# Nanobody substitutions against a Rhodococcus BON domain-containing protein

Target, the BON domain-containing protein from Rhodococcus: MEFESRLPQYVVAHIRRVFAEDPRTSELGVRVSIRGETVHLSGEVSTQHRKHELESIVAEIYPDVQVHNDIHVVSSAEPQPECEDLT

Starting nanobody (numbered sequentially, as is the target): DVQLVESGGGLVHPGGSLRLSCAASGRTNSILAMGWFRQAPGKDREFVAAILRDGAGAYYADSVQGRFTISRDNDKNSVYLQMNSLKPEDTAVYYCAALSTIRNTPTPENYKYWGRGTQVTVSS

A model of the two together, with the target as the first chain:
Amino acid sequence: MEFESRLPQYVVAHIRRVFAEDPRTSELGVRVSIRGETVHLSGEVSTQHRKHELESIVAEIYPDVQVHNDIHVVSSAEPQPECEDLT
Amino acid sequence: DVQLVESGGGLVHPGGSLRLSCAASGRTNSILAMGWFRQAPGKDREFVAAILRDGAGAYYADSVQGRFTISRDNDKNSVYLQMNSLKPEDTAVYYCAALSTIRNTPTPENYKYWGRGTQVTVSS
Repeated sequence: MEFESRLPQYVVAHIRRVFAEDPRTSELGVRVSIRGETVHLSGEVSTQHRKHELESIVAEIYPDVQVHNDIHVVSSAEPQPECEDLT
Repeated sequence: DVQLVESGGGLVHPGGSLRLSCAASGRTNSILAMGWFRQAPGKDREFVAAILRDGAGAYYADSVQGRFTISRDNDKNSVYLQMNSLKPEDTAVYYCAALSTIRNTPTPENYKYWGRGTQVTVSS
């Protein structure tokens, strides 16, 4: 149904615009997507505080929408860890 | 906290027209879509029509397709239902409803906010 297919696109576009316009959240590399009924945040930020700020902004816009925050916090001093296990 | 207020209901003869209005107030930024449901006596509340917040898409129940038109004003806080070629089976209380989640199946359970309803009666 055409109405139902547009709703995720609208929500993603709105969140991306808010992220771009807010000085707290104009981070490169944060992605916003919808899977089912949930907003998914992914990408990388430099602090845990920034990760939580992005989730909070979505919750302020859409308090009734579930958010899955899969953003990785990556410090400037931390190289990618050596992998000890296969999967 | 969103409030929805309907107006425009009334009594008309078969084949007549009515225009319903719904004004939204409060935390309207969280609204993703607005629409109309109706409930006839002794029946379940059923979907009539809905429109996306930006006005780009509209959806109708099969029973009203081609006869009813949903639209929004430029402020996107009000929606309208133009009902043409009305039939006795359109007699019902019409409720404005607002969707605040990405659950977009057109059932009453997915709509969080509701108006008090406006009566539409189509009778000879």

Every structure and outcome here is a computed prediction of the interface, and none is a laboratory measurement.

## CDR3 and its target partners

The variant R103→K performs on a par with the starting design in silico, so the latter remains the incumbent. The binder's arginine lies against the target's E37, and lysine keeps that contact while forming a salt bridge. Either basic side chain appears to suit this acidic neighbor.

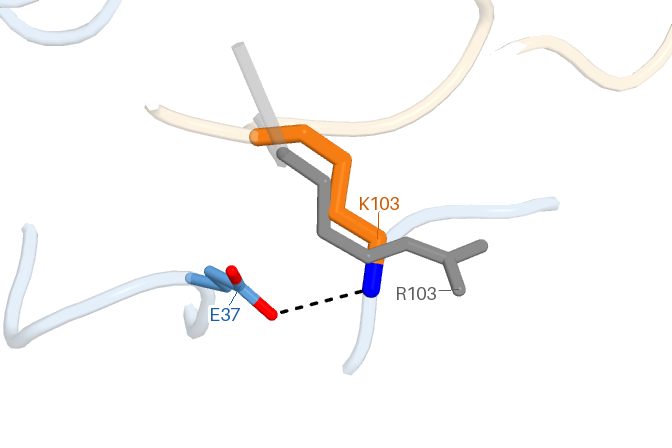
R103→K beside target E37, with the old side chain in gray, the new one in orange and target residues in blue. Each close-up shows one of several predicted models, with close polar atoms joined by dashes; the text goes by what most predictions agree on, which may be fewer bonds.

T105→V also ties with the incumbent in silico and is not kept. Threonine only grazes target E4, and the similarly sized valine only grazes S5 and L7, so neither finds a substantial contact.

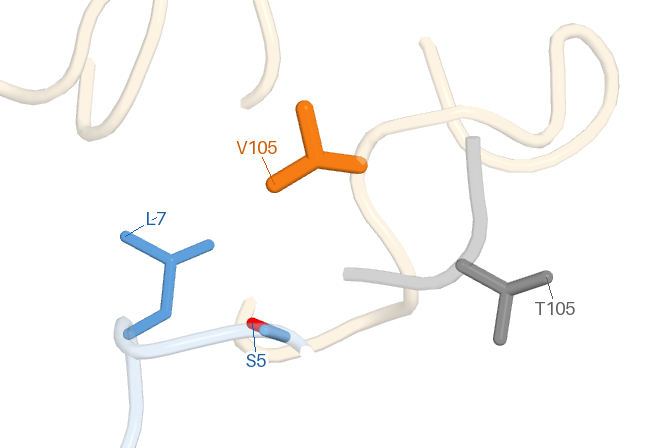
T105→V near target S5 and L7, with the old binder laid onto the new pose.

The double substitution S100→K/T101→R underperforms in silico. In the incumbent, both residues rest against target D64, and S100 hydrogen-bonds to it. The variant cannot be placed on the target with confidence. Long basic side chains may crowd this spot despite their complementary charge, although the two effects cannot be separated.

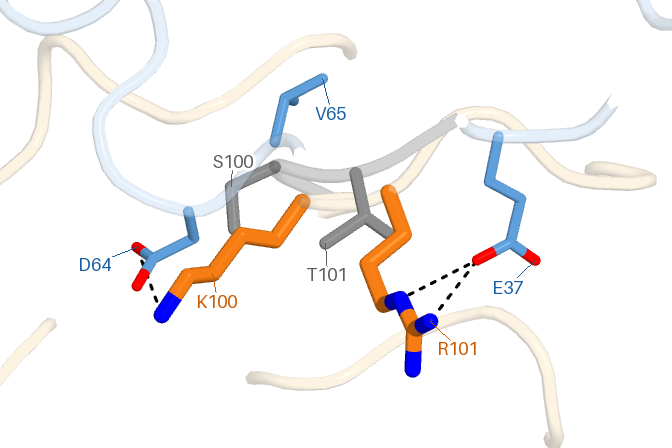
S100→K/T101→R with target E37, D64 and V65.

T105→P outperforms the incumbent in silico and replaces it. Where threonine merely brushed target E4, proline packs against F3. Its ring offers a nonpolar surface to the aromatic side chain and may also stiffen CDR3, which could explain why it helps where valine does not.

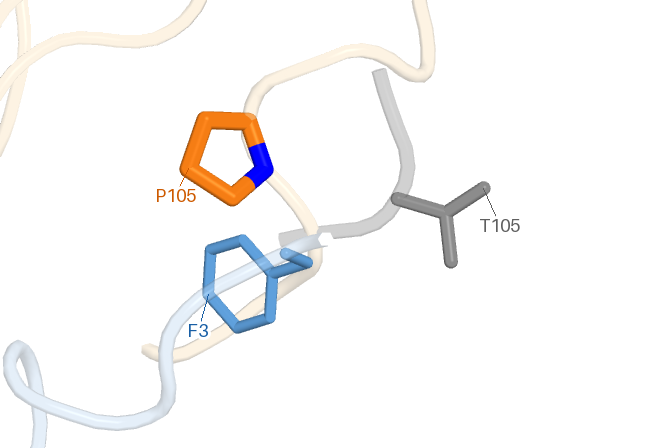
T105→P beside target F3, with the old binder laid onto the new pose.

## CDR1 and CDR2 along the target helices

With R27→T/N29→P/Y59→F, the design underperforms in silico. In CDR1, R27 hydrogen-bonds to the backbone of target E60 and lies against P63, whereas threonine makes no lasting contact. Position 29 stays marginal. In CDR2, phenylalanine keeps the packing of Y59 on target F3 but loses its contacts with E2 and E4, including a hydrogen bond to the E4 backbone. The lost polar interactions are plausible causes, but no single substitution is isolated.

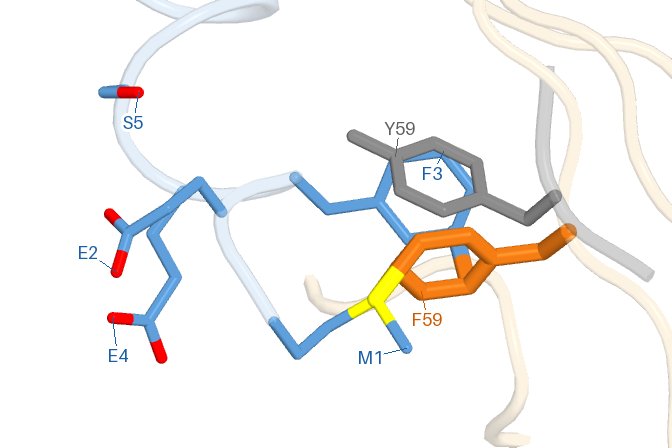
Y59→F with target residues M1 to S5.

L32→I/R103→K outperforms the incumbent in silico, and both substitutions are carried forward. Like leucine, I32 sits on a hydrophobic patch formed by target L7, Y10, V11 and Y62. K103 keeps a salt bridge to E37 that arginine also makes in this background. Elsewhere, binder A56 gains a backbone hydrogen bond to target R6 and binder K112 packs on D64, while binder R53 loses its hydrogen bond to Y10. Because R103→K alone was neutral earlier, a better fit of isoleucine is the likelier explanation, though L32→I is not tested alone.

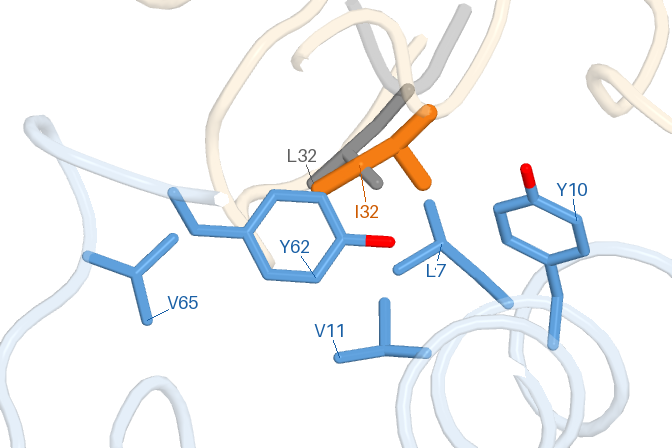
L32→I among target L7, Y10, V11, Y62 and V65.

The CDR2 variant G55→I underperforms in silico. Neither residue touches the target consistently, so the contacts do not explain the result. The loop may need a backbone conformation that glycine adopts more easily.

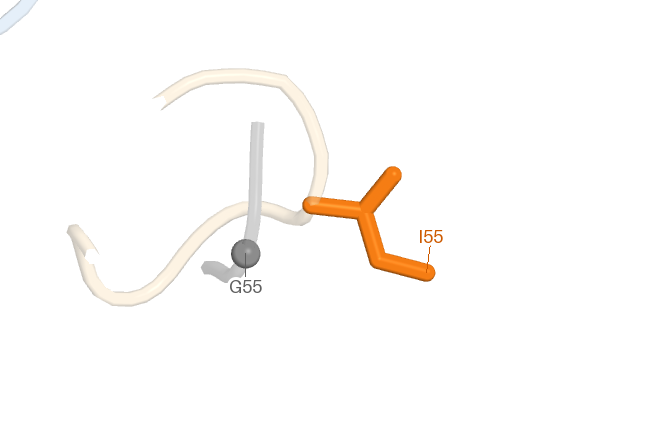
G55→I, with no target residue close enough to be drawn.

I32→F underperforms by a wide margin in silico. Phenylalanine keeps the same target partners and also reaches V65, but other contacts disappear: binder L52 with F3, binder A56 with R6, and binder I102 with L7. The ring is probably too bulky for this site and disturbs the neighboring loops.

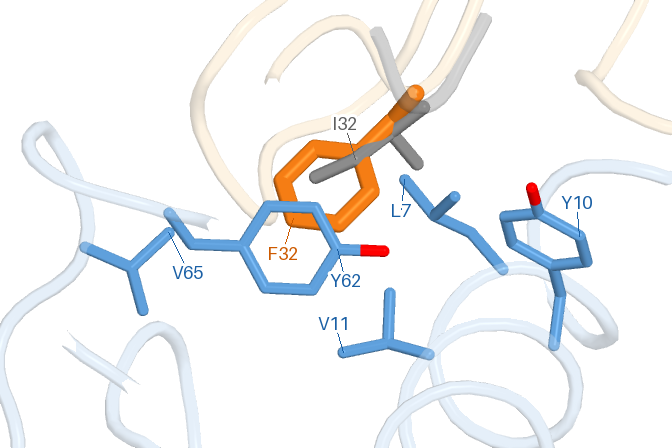
I32→F among target L7, Y10, V11, Y62 and V65.

N29→H matches the incumbent in silico and is set aside. Asparagine skims target H14, I61 and Y62, while histidine packs on I61 and hydrogen-bonds to the E60 backbone. These added contacts bring no evident advantage, perhaps because they lie at the edge of the interface.

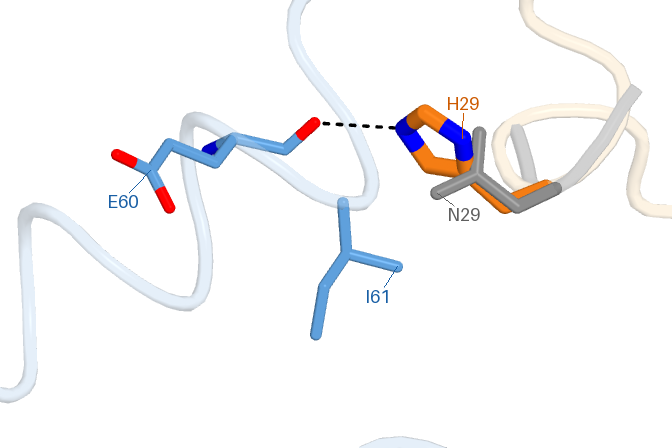
N29→H beside target E60 and I61.

## The surface around target L7 and Y10

The pair L52→A/T101→K underperforms in silico. Binder L52 covers target F3, R6 and L7, whereas alanine contacts Y10 instead. K101 trades threonine's packing on D64 for a hydrogen bond to that residue's backbone. The whole pose shifts: binder R27 leaves E60 for a salt bridge with D64, binder N29 meets P63, and binder I32 moves from Y10 and V11 toward V65. Lost bulk at position 52, added length at 101, or both could be responsible.

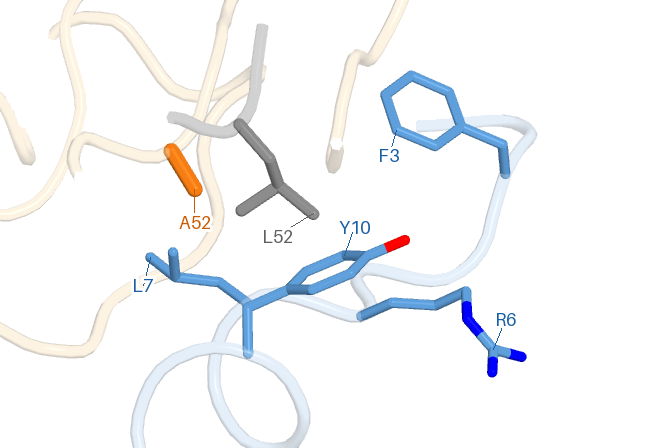
L52→A with target F3, R6, L7 and Y10.

In silico, I102→Q underperforms severely. The CDR3 isoleucine nestles among target L7, V11, I34, E37 and V65, and with glutamine there is no reliable pose. A polar amide is costly to bury in such a largely nonpolar pocket, which suggests that I102 anchors the interface.

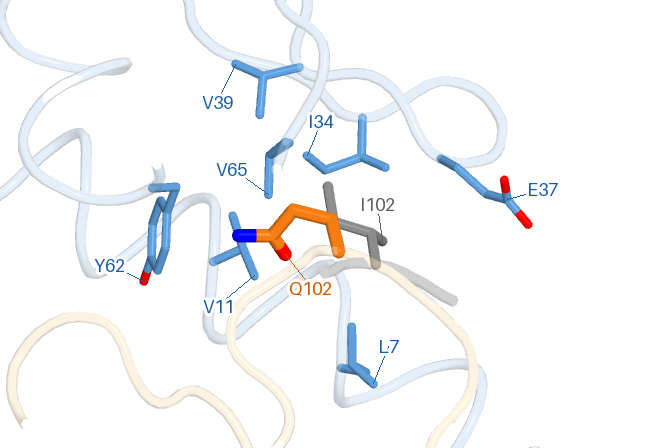
I102→Q, laid onto the earlier design's pose, with target residues including L7, V11, I34, E37 and V65.

R53→W outperforms the incumbent in silico and takes its place. Both side chains lie against target Y10, but tryptophan offers a broad aromatic face that probably complements the tyrosine better. Binder S30 also gains a hydrogen bond to the backbone of target I61, while binder K112 stops packing on D64.

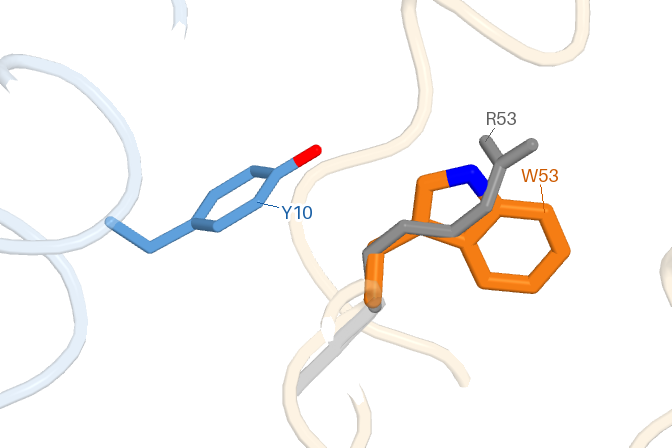
R53→W beside target Y10.

The triple substitution R27→H/D54→T/I102→H heavily underperforms in silico. It alters the hydrogen-bond donor to target E60, a contact with Y10 and the pocket residue all at once, and no dependable pose emerges. A polar ring at position 102 is a likely contributor, given the glutamine result, but the other substitutions may share the cost.

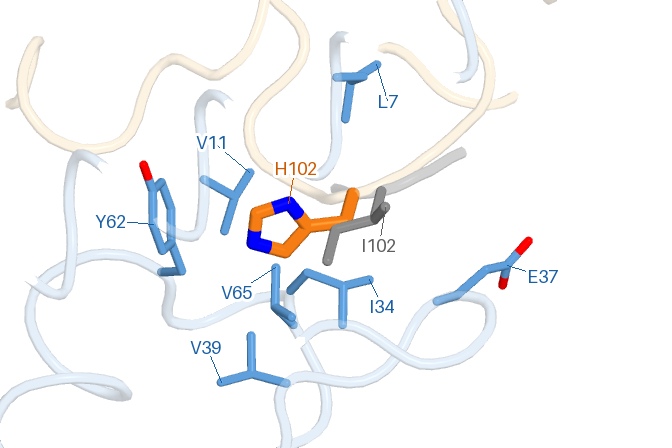
I102→H, laid onto the earlier design's pose, with target residues including L7, V11, I34, E37 and V65.

## The surface around target F3 and R6

L52→R performs about as well as the incumbent in silico and is not adopted. Arginine preserves leucine's contacts with target F3, R6 and L7, reaches Y10 and hydrogen-bonds to the R6 backbone. Binder K112 regains its packing on D64, but binder I102 exchanges L7 and V65 for P8. Arginine's long aliphatic stem seems able to stand in for leucine, with gains and losses roughly cancelling.

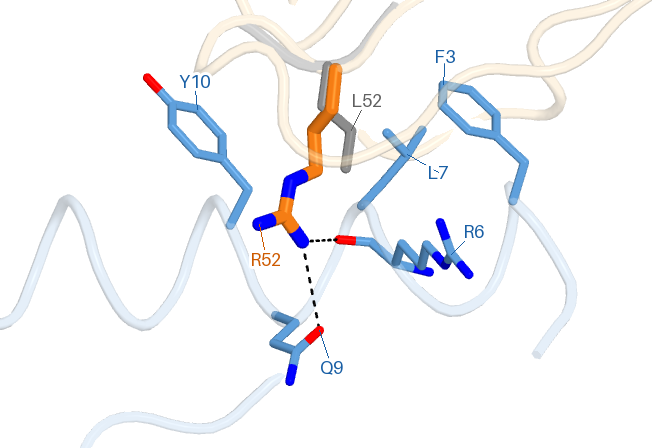
L52→R with target F3, R6, L7, Q9 and Y10.

G57→E/T101→A/N104→T outperforms the incumbent in silico, and all three substitutions are retained. Glycine hardly reaches target F3 and R6, whereas glutamate packs against both. Its charge may suit R6, though no salt bridge is predicted. A101 still rests on target D64, and position 104 remains at the fringe of E4. Binder S100 and K112 gain packing on D64, while binder P105 loses a contact with L7. The new CDR2 packing and a smaller residue beside D64 could each help, and their contributions are unresolved.

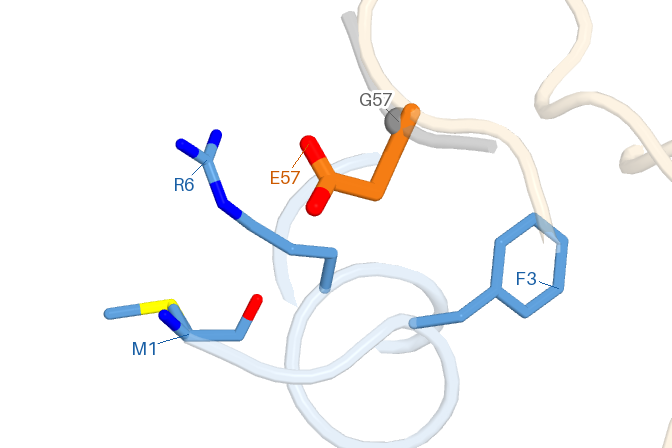
G57→E with target M1, F3 and R6.

The CDR1 variant A33→V draws level with the incumbent in silico and is not kept. Alanine just brushes target F3, while valine packs on F3 and L7. Binder I32 and L52 also gain contacts with Y10, and binder P105 with L7. The extra bulk is tolerated, but the contacts do not explain why it brings no benefit.

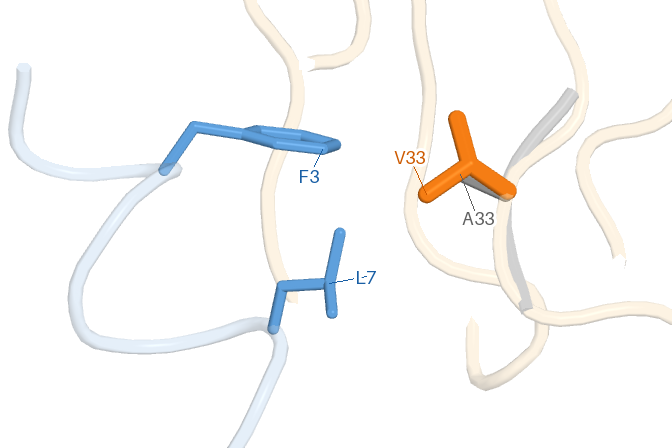
A33→V beside target F3 and L7.

## What the predictions favor

The best design carries L32→I/R53→W/G57→E/T101→A/R103→K/N104→T/T105→P. It far outperforms the starting design in silico, and its interface is predicted with confidence.

Final sequence: DVQLVESGGGLVHPGGSLRLSCAASGRTNSIIAMGWFRQAPGKDREFVAAILWDGAEAYYADSVQGRFTISRDNDKNSVYLQMNSLKPEDTAVYYCAALSAIKTPPTPENYKYWGRGTQVTVSS

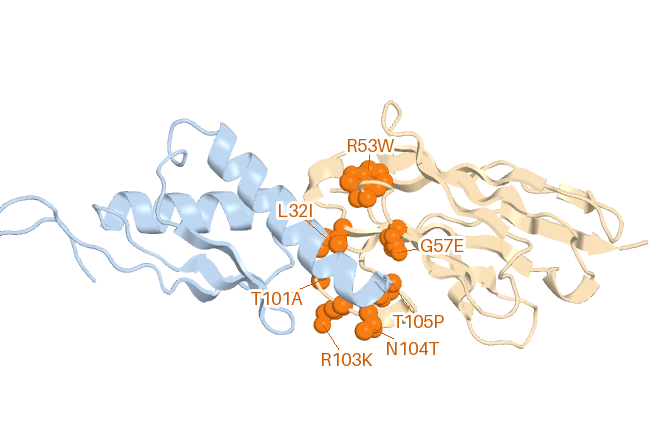
The final complex, with the target in pale blue, the binder in pale orange and side chains that differ from the start as orange spheres.

The predictions favor a closely fitted hydrophobic center. Binder position 102 calls for an aliphatic side chain such as isoleucine in the pocket lined by target L7, V11, I34 and V65. Position 32 suits a branched aliphatic residue against L7, V11 and Y62. Tryptophan at 53 complements target Y10, and proline at 105 complements F3. Position 52 accepts leucine or arginine, both long enough to cover target F3, R6 and L7, and the best design adds binder E57 and Y59 nearby.

Around this center, the favored design places basic residues at 103 and 112 opposite target E37 and D64, and small ones at 100 and 101 beside D64. Binder R27 and S30 hydrogen-bond to the backbones of target E60 and I61.

The predictions argue against a polar residue at 102, a bulky aromatic at 32 and isoleucine in place of G55. Long basic residues at 100 and 101, alanine at 52 and replacements of R27 or Y59 are also suspect, although they appear only in combinations. Added contacts alone, as at positions 29 and 33, do not ensure a better predicted design.